# A minibinder against an Aphanomyces peptidase M13 domain

The target is a peptidase M13 C-terminal domain-containing protein from Aphanomyces, possibly just one domain of it: MVDYTMAMRAQSIAEQYGNFTAQSEVTGKVIGKVDGRLTLGETIADNGGVKASFRAYQEYIKTHESKYTKEAGEKLFFVSMVQPYCAKLKDPTLQLTLTDSHPPNRFRVFGALQNNFDFARVFQCQSGTFMNPNSKCILWE

The starting binder has 85 residues: MKKLDPEDLAVKLFKLMLDGKEEELIKLLKENGFSEEEIKEFLKKFSGKIPSKFDEIDSHFLFFVIVKFLYSFIYKFNVLKKILQ

Here is the predicted structure of the unmutated complex.
């Protein structure tokens, strides 16, 4: 893998996440924006990790018993992935999180899934919608 | 020289870890250019932390968490290798 190509694709992710605006869960008012470069290490891991882990899951179910159909299991994979990120944050904690190397939970989900073709396929997301944008940041192509 | 693919390597390492094949895992890391020091770091971070059996529901989340950390480790290795070369 060429080092500069990976750096350019990482920069695309930083720009994507830097456009997320965090709002109070109570009032809806803007608290701040995600720092795409500060959080880049975590968002690279999220984006590459979702793709790699979904592939690992698909390969695992080829050789192991599952009580779910392939379709149901693939949907459950993404549901299970996002469930730990469903917590609401109070405004002081959210404001502190915006200065952390980890983006707020909501945007970890949004950003990684927006870039993931398997998510869009599995949930049949229409092209150009918020969760299936036409422009995707691709780390591994 | 083989092209390092972080996704492909992460999936392969995960499978070997699930099967408890540590010797094959070390061999695969060496084949992909990991030094003895880097392999020791990998084993310190990941050895013994993956259950040999998964409940299917619990395994969805574990697939994400574990493979995400493997991917991140390999990605950082790849970036550092290119900078130092």
């Amino acid at each position: 893998m060429v080092d500069y190509t990976m750096a350019m694709r990482a920069q695309s992710i930083a720009e994507q996440y830097g456009n997320f605006t965090a709002q109070s869960e109570v009032t809806g008012k803007v608290i701040g924006k995600v720092d795409g470069r500060l959080t880049l290490g975590e968002t690279i891991a999220d984006n590459g990790g979702v793709k790699a882990s979904f592939r690992a899951y698909q390969e695992y179910i080829k050789t192991h018993e599952s009580k779910y159909t392939k379709e149901a299991g693939e949907k459950l994979f993404f549901v299970s992935m996002v469930q730990p990120y469903c917590a609401k944050l109070k405004d002081p904690t959210l404001q502190l999180t915006l200065t952390d190397s980890h983006p707020p939970n909501r945007f970890r989900v949004f950003g990684a899934l927006q870039n993931n073709f398997d998510f869009a396929r599995v949930f049949q997301c229409q092209s150009g919608t918020f969760m299936n944008p036409n422009s995707k940041c691709i780390l591994w192509e | 020289m083989k092209k390092l693919d972080p996704e492909d390597l992460a999936v392969k390492l995960f499978k070997l870890m699930l099967d408890g094949k540590e010797e094959e895992l070390i061999k695969l890391l060496k084949e992909n250019g990991f030094s003895e020091e880097e392999i020791k770091e990998f084993l310190k971070k990941f050895s013994g932390k993956i259950p040999s059996k998964f409940d299917e529901i619990d395994s969805h989340f574990l697939f994400f968490v574990i493979v995400k950390f493997l991917y991140s480790f390999i990605y950082k290795f790849n970036v550092l290798k290119k900078i130092l070369q």

The site is mostly helical. Target Gly48, Gly49, Ala52, Ser53 and Ala56 form a stretch of small residues, next to a largely nonpolar patch that includes Tyr57, Tyr60, Phe77 and Met81. Target Asp46, Lys51, Arg55 and Glu59 supply charges. The binder covers this surface with helix 1, helix 4 and the loop preceding helix 4.

All structures and binding outcomes here are computational predictions, and none has been measured. Each mutant is compared with the parent sequence, meaning the best design up to that point.

## Helix 4 and the nonpolar face

The first mutant combines p.Phe64Gln, p.Val67Ile, p.Tyr71Leu and p.Lys82Arg, all in helix 4, and predicted binding is greatly reduced. No reliable pose emerges. In the parent, binder Phe64 lies against target Gly49, Val50, Met81 and Tyr85, while binder Val67, Tyr71 and Lys82 meet target Ala52 and Ser53, Gly48, and Asp3, respectively. A polar glutamine in that greasy environment is a plausible liability, though no mutation is isolated.

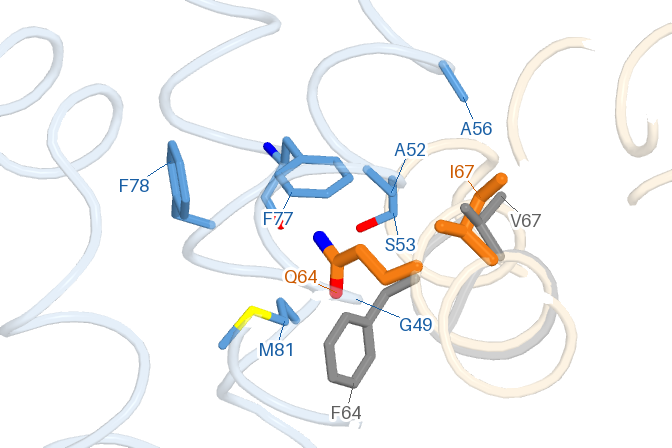
Binder p.Phe64Gln and p.Val67Ile laid onto the parent's pose near target Gly49, Ala52 and Met81, with old side chains gray, new ones orange and target residues blue. The close-ups each come from a single predicted structure, whose polar contacts are dashed; some don't hold up in repeat predictions, and the text doesn't count them.

On its own, p.Phe63Ile in helix 4 is predicted to be beneficial. Isoleucine touches the same target residues as phenylalanine: Ala56, Tyr57 and Tyr60. Elsewhere, binder Ser52 and Lys53 reach target His64 and binder Glu7 reaches target Gly48, while packing on target Ala45 and Asp3 is lost. The more compact hydrophobic side chain may let the binder seat better. This mutant becomes the parent sequence.

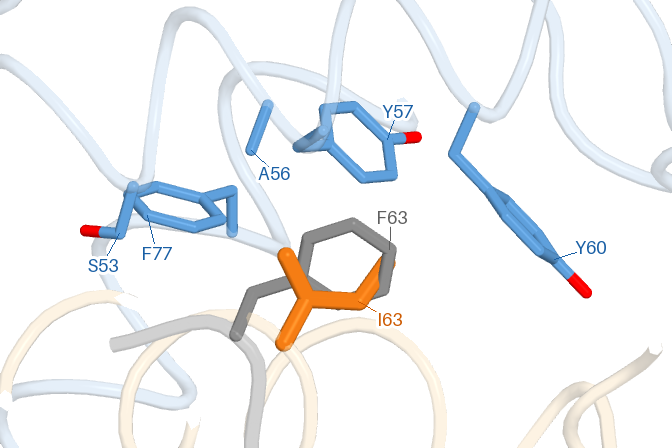
Binder p.Phe63Ile beside target Ala56, Tyr57 and Tyr60.

## Helix 1 and the flanks of helix 4

Together, p.Leu4Glu, p.Glu7Lys, p.Phe14Lys and p.Lys82Tyr are predicted to weaken binding severely, and the complex can no longer be placed with confidence. Binder Leu4, just before helix 1, has no stable contact to lose. Within that helix, however, Glu7 pairs with target Lys51 and Phe14 covers target Ala56, so lysines could bring repulsion at one spot and bury a charge at the other. Tyrosine also cannot replace binder Lys82 in its salt bridge to target Asp3.

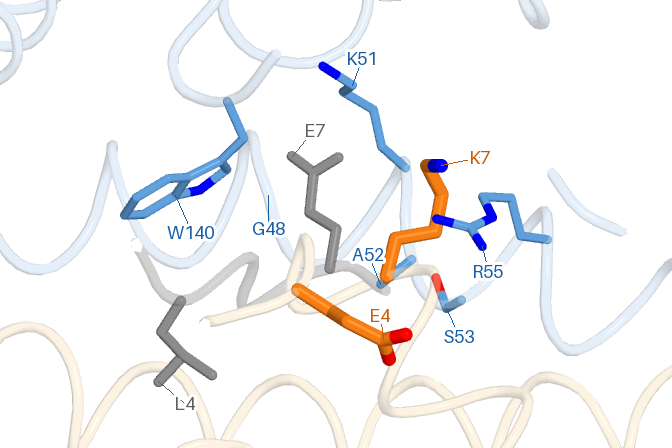
Binder p.Glu7Lys and p.Leu4Glu laid onto the parent's pose, with target Lys51, Arg55 and Trp140.

Predicted binding also falls sharply with p.Lys53Ile in the loop plus p.Phe64Tyr, p.Tyr75Phe and p.Lys82Ala in helix 4. Binder Tyr64 keeps its nonpolar neighbours and adds a hydrogen bond to target Tyr85. But binder Ile53 leaves target His64, Phe75 loses target Met6, and Ala82 cannot pair with target Asp3. The loop's backbone hydrogen bonds to target Tyr60 and His64 also disappear, so a loosened loop may be part of the cost.

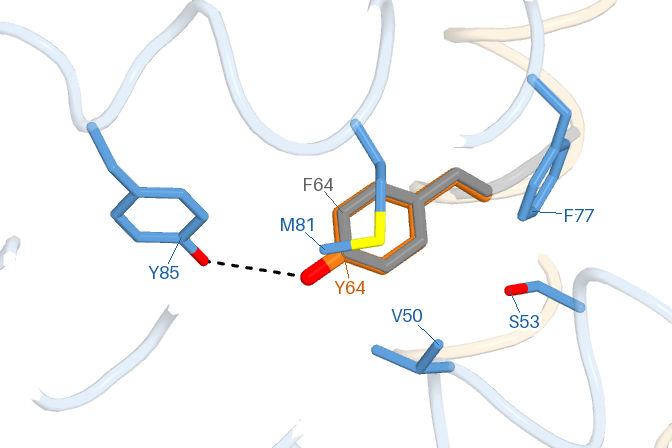
Binder p.Phe64Tyr among target Val50, Phe77, Met81 and Tyr85.

The combination of p.Pro6Glu, p.Glu7Asp, p.Phe54His and p.Tyr71Leu is predicted to be strongly deleterious. The binder shifts. In helix 1, Glu6 only grazes target Trp140, where proline packed, and the shorter Asp7 meets target Arg55 without the former salt bridge to Lys51. Binder His54 lets go of target Tyr60. Binder Leu71 touches only target Ala52, whereas tyrosine lay over target Gly48 and Gly49 and hydrogen-bonded to Trp140 and the Ile44 backbone. Any of these losses could matter.

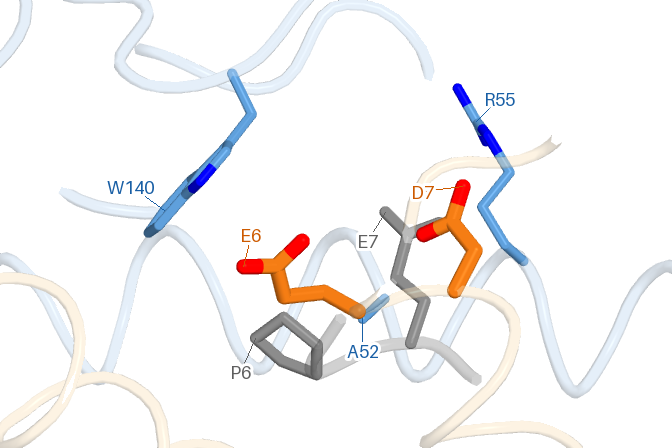
Binder p.Glu7Asp and p.Pro6Glu near target Ala52, Arg55 and Trp140, with the old binder laid onto the new pose.

With p.Lys82Ala alone, near the end of helix 4, predicted binding is essentially unchanged. The salt bridge to target Asp3 goes, as does the one between binder Glu7 and target Lys51. Neither seems essential, perhaps because water competes well for such ion pairs. The parent sequence stays as it is.

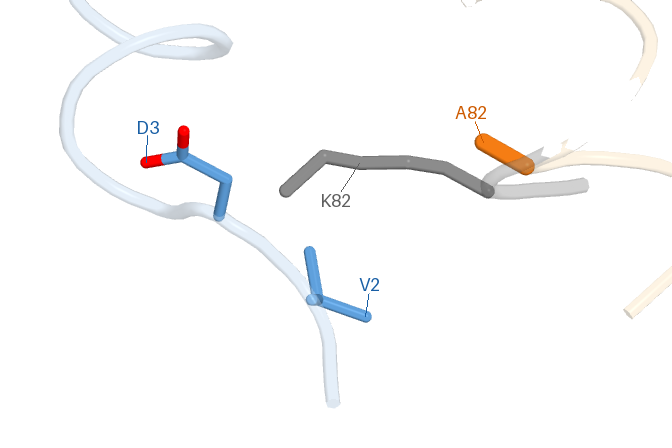
Binder p.Lys82Ala beside target Val2 and Asp3.

The next mutant carries p.Phe14Val, p.Phe54Tyr, p.Ile63Trp and p.Ser72Asn, and is predicted to weaken binding greatly. Binder Val14 still touches target Ala56, and Tyr54 packs on target Tyr57 and Tyr60 without the old backbone hydrogen bond. Binder Asn72 loses serine's faint contact with target Ala45. Most strikingly, binder Trp63 has no steady partner and the pose shifts, suggesting that an indole is too bulky for the space isoleucine fills.

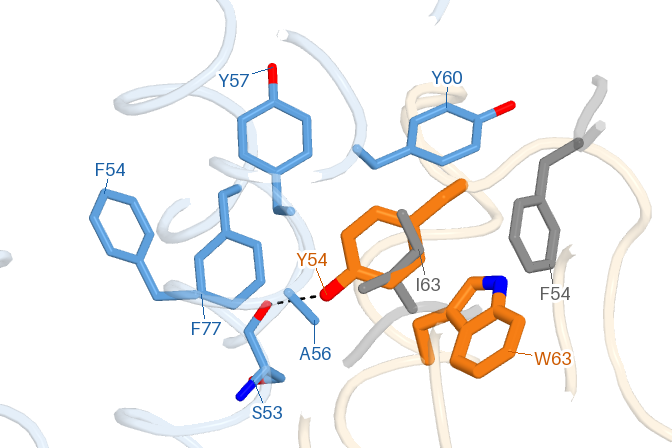
Binder p.Ile63Trp and p.Phe54Tyr with target Ala56, Tyr57 and Tyr60.

A large drop in predicted binding follows p.Glu7Tyr, p.Ile63Tyr, p.Tyr75Leu and p.Asn78Met. The binder adopts a different pose. Its Tyr7 moves away from target Lys51 and Trp140 to lie on Ala52 and Ala56, and its Leu75 trades target Met6 and Ile44 for Gly48. Binder Met78 loses asparagine's marginal contact with target Trp140. Binder Tyr63, like tryptophan, makes no lasting contact, which fits a size limit without proving one.

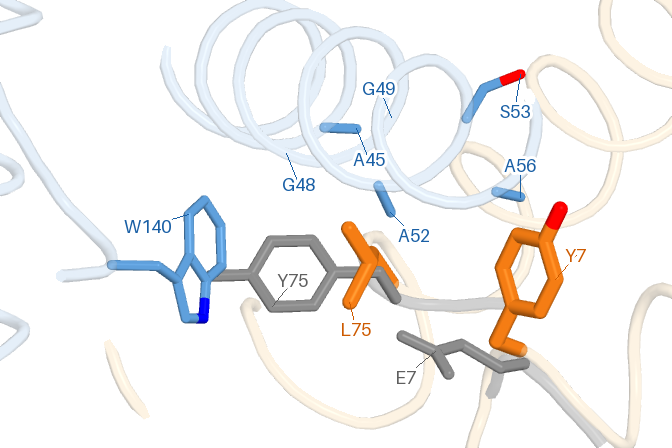
Binder p.Glu7Tyr and p.Tyr75Leu near target Gly48, Ala52, Ala56 and Trp140, with the old binder laid onto the new pose.

## Helix 4 and the loop before it

Combining p.Asp58Asn in the loop with p.Phe64Tyr, p.Ile66Ala and p.Lys82Ala in helix 4 is predicted to strengthen binding. Binder Tyr64 packs on target Val50, Ser53, Phe77 and Met81 just as phenylalanine did, this time without the hydrogen bond to Tyr85. Binder positions 58 and 66 have no steady target contact before or after. Binder Ala82 exchanges the salt bridge to target Asp3 for a backbone hydrogen bond with target Met1, and binder Glu56 leaves target Tyr68.

These contacts do not readily explain the gain. Since p.Lys82Ala alone is predicted to be neutral, the other mutations probably contribute, but none can be singled out. All four pass into the new parent sequence.

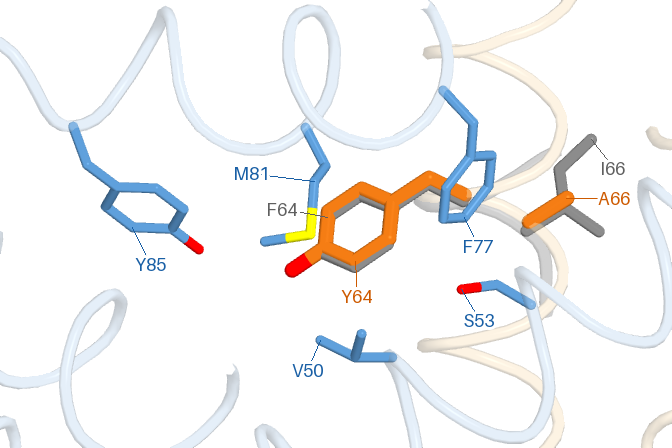
Binder p.Phe64Tyr and p.Ile66Ala, with target Val50, Ser53, Phe77 and Met81.

For p.Asp5Tyr, p.Asp8Trp, p.Phe54Val and p.Glu56Tyr, predicted binding is much reduced. Binder Tyr5 stays on target Trp140, but Trp8 in helix 1 can only pack on target Arg55, where aspartate formed a salt bridge. In the loop, Val54 scarcely reaches target Tyr60 and loses its backbone hydrogen bond, while Tyr56 abandons the target Lys67 backbone for Tyr60. Contacts with target His64 are lost too. The added packing apparently cannot make up for these polar interactions.

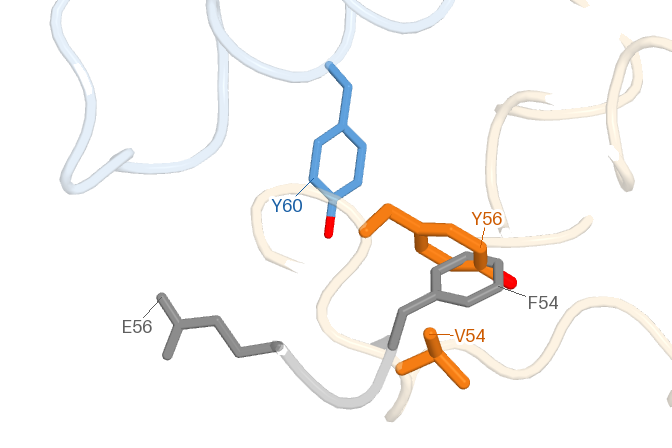
Binder p.Glu56Tyr and p.Phe54Val beside target Tyr60, with the old binder laid onto the new pose.

The single helix 4 mutation p.Lys68His is predicted to be deleterious. Histidine still touches target Gly49 but, being shorter and mostly uncharged, loses the salt bridge to target Asp46. Binder Asp5 and Glu7 also lose target Trp140. The ion pair seems worth having, even though it puts the lysine near the like charge of target Arg108.

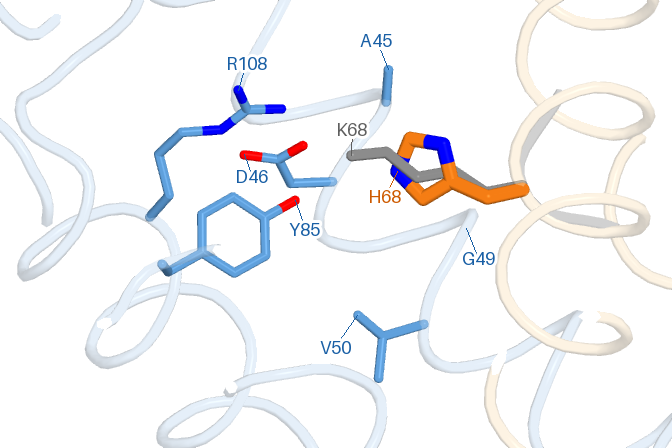
Binder p.Lys68His with target Asp46, Gly49 and Arg108.

## Helix 1 beside target Lys51 and Arg55

When p.Glu7Gln, p.Ala10Gln and p.Leu18Phe in helix 1 join p.Ile63Leu, predicted binding drops steeply. No trustworthy pose is found. In the parent, binder Glu7 lies against target Gly48, Lys51, Ala52 and Trp140, Ala10 just brushes target Ala52, and Leu18 rests on target Tyr60 and His64. Larger side chains at 10 and 18 could crowd the interface, and leucine may fit target Ala56, Tyr57 and Tyr60 differently from isoleucine, but the effects cannot be separated.

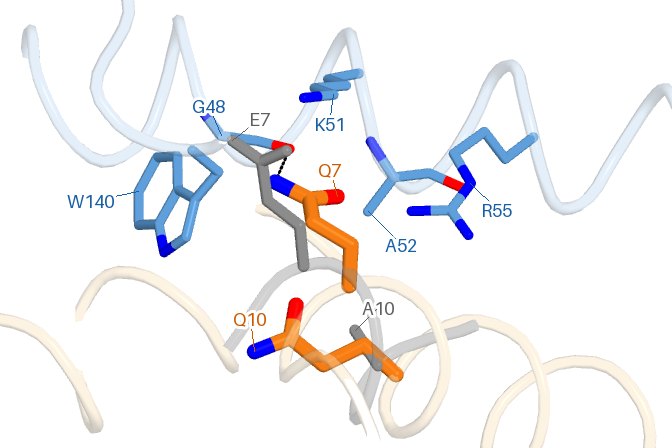
Binder p.Glu7Gln and p.Ala10Gln with target Lys51, Ala52 and Trp140.

Taken alone, p.Glu7Gln is predicted to weaken binding, though less than that combination. Glutamine gains a hydrogen bond to target Trp140 and touches Arg55, but leaves Gly48. Binder Pro6 and Leu18 lose packing, and binder Tyr71 loses its hydrogen bond to the target Ile44 backbone. Glu7 has no steady salt bridge in this parent, yet its negative charge probably still suits a position so near target Lys51 and Arg55.

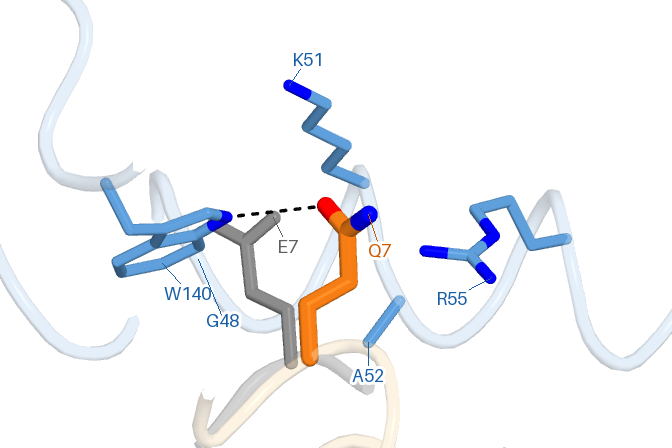
Binder p.Glu7Gln among target Gly48, Lys51, Arg55 and Trp140.

## The rim and the region around target Trp140

Farther along helix 4, p.Asn78Tyr is predicted to be neutral. Neither side chain makes steady contact with the target, so the ring has nothing evident to offer. The mutation is not kept.

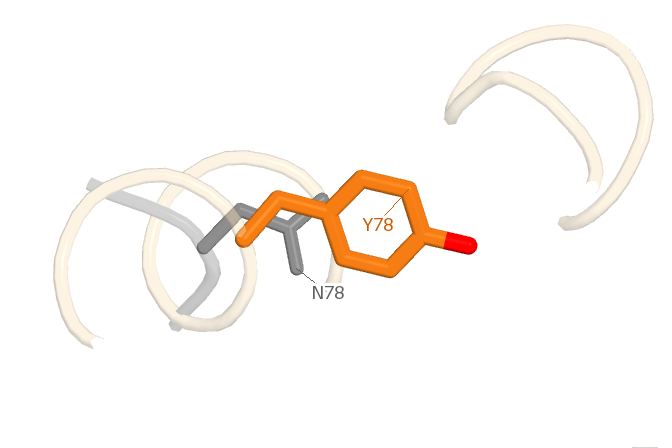
Binder p.Asn78Tyr, with no target residue close enough to be drawn.

At the other end of that helix, p.Phe61Tyr leaves predicted binding about the same. Either ring packs on target Ser80 and Pro84, and the hydroxyl finds no target partner. The hydrogen bond between binder Ala82 and target Met1 disappears without apparent cost. The parent keeps phenylalanine.

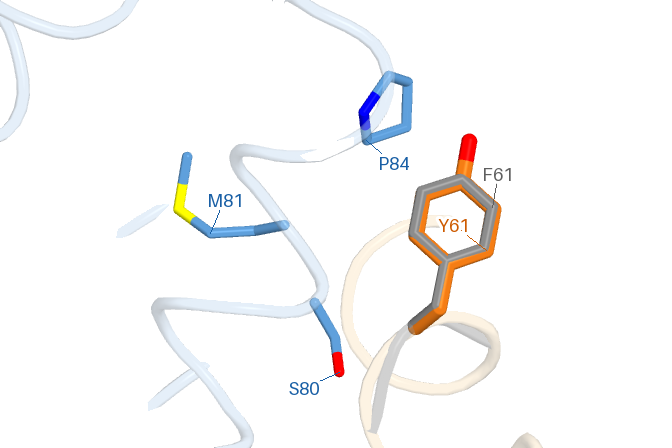
Binder p.Phe61Tyr against target Ser80, Met81 and Pro84.

The set p.Pro6Gln, p.Lys15Leu, p.Phe54Tyr and p.Tyr75Leu is predicted to be deleterious. Binder Gln6 and Tyr54 preserve the old contacts with target Trp140 and Tyr60. Binder Leu15 in helix 1 still touches target Glu59 but cannot form a salt bridge, and Leu75 keeps target Ile44 and Ala45 but lacks a hydroxyl for the Gly41 backbone. Those polar losses may explain the decline, along with binder Asp5 and Glu7 leaving target Trp140, which binder Leu75 now touches.

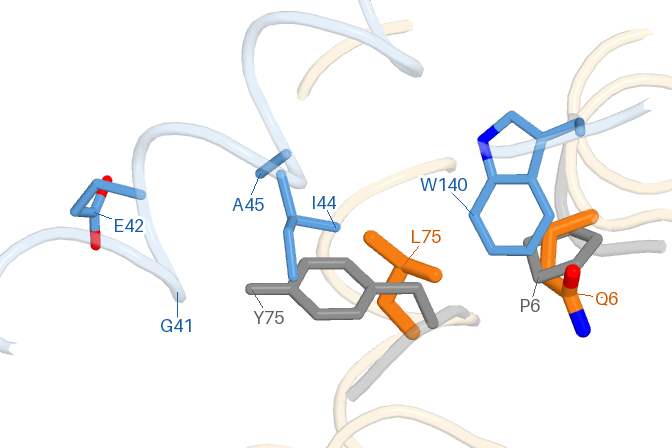
Binder p.Tyr75Leu and p.Pro6Gln with target Gly41, Ile44, Ala45 and Trp140.

In the loop, p.Ser52Glu makes no appreciable difference to predicted binding. This binder residue hydrogen-bonds to target His64 through its backbone, which glutamate does equally well. The bond to target Met1 lapses again, and the mutation is not carried forward.

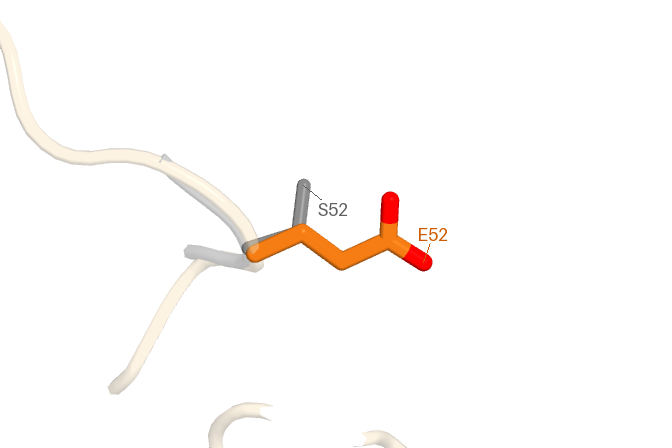
Binder p.Ser52Glu, with no target residue near enough to be drawn.

Predicted binding is likewise unchanged by p.Ser72Ile in helix 4. Isoleucine packs on target Ala45, which serine only grazes, while the bond to target Met1 is lost. So small a hydrophobic contact probably adds little, and the parent sequence is retained.

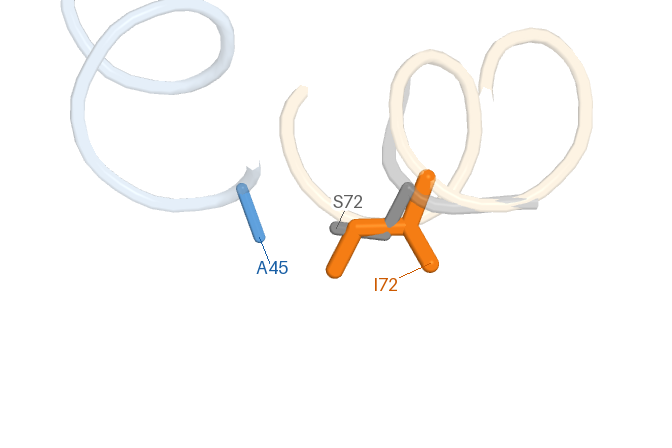
Binder p.Ser72Ile next to target Ala45.

The mutant with p.Asp5Asn, p.Glu56Tyr, p.Phe61Asn and p.Tyr71Trp is predicted to be strongly deleterious. Binder Trp71 keeps tyrosine's packing and the hydrogen bond to the target Ile44 backbone, and reaches target Leu139, but loses the hydrogen bond to Trp140. Binder Asn5 and Pro6 both withdraw from that target tryptophan. Binder Tyr56 moves from target Lys67 to Ser66 and Tyr68, and Asn61 swaps packing on target Ser80 and Pro84 for a hydrogen bond to the Ser80 backbone. The loss may be spread over several of these sites.

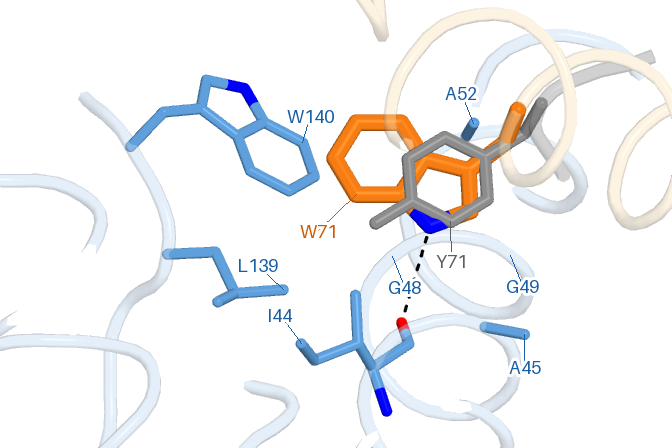
Binder p.Tyr71Trp with target Ile44, Gly48, Leu139 and Trp140.

## The complete interface

The best design carries p.Asp58Asn, p.Phe63Ile, p.Phe64Tyr, p.Ile66Ala and p.Lys82Ala. Its predicted binding is greatly improved over the start, and its interface is modelled with confidence.

Its sequence is: MKKLDPEDLAVKLFKLMLDGKEEELIKLLKENGFSEEEIKEFLKKFSGKIPSKFDEINSHFLIYVAVKFLYSFIYKFNVLKAILQ

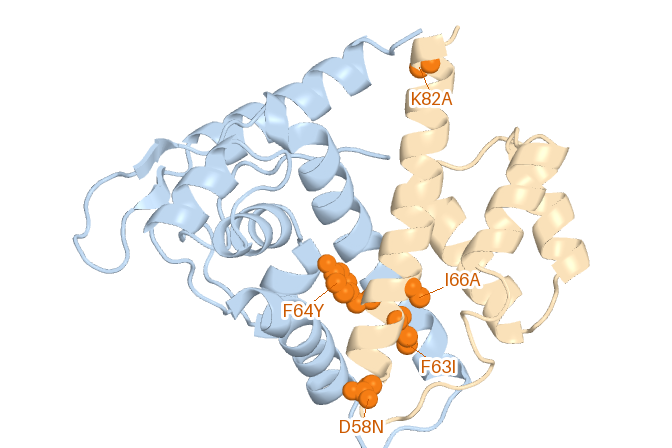
The whole final complex, with the target pale blue, the binder pale orange and side chains that differ from the start shown as orange spheres.

The predictions favor a largely hydrophobic helix 4 with well-matched side chains. Binder position 63 does best with isoleucine against target Ala56, Tyr57 and Tyr60. The best design also has an aromatic ring at 64 against target Val50, Phe77 and Met81, another at 61 on target Pro84, and Tyr71 lying over target Gly48 and Gly49 while hydrogen-bonding to Ile44 and Trp140. Binder His60 and Val67, which meet target Tyr57 and Ala52, contribute packing too, although His60 is never varied and Val67 never alone.

Around this core, single mutations support glutamate at binder 7, near target Lys51, and lysine at binder 68, paired with target Asp46. Evidence from combined mutations more tentatively favors binder Asp8 opposite target Arg55, Lys15 opposite target Glu59, Tyr75 reaching the target Gly41 backbone, and a loop that keeps its backbone hydrogen bonds to target Tyr60 and His64. Binder positions 52, 72, 78 and 82 tolerate the substitutions tried singly.

The predictions argue against removing the charge at binder 7 or 68. With less certainty, they also argue against bulky rings at 63, glutamine at 64, and replacements for Tyr71 that give up its hydrogen bonds.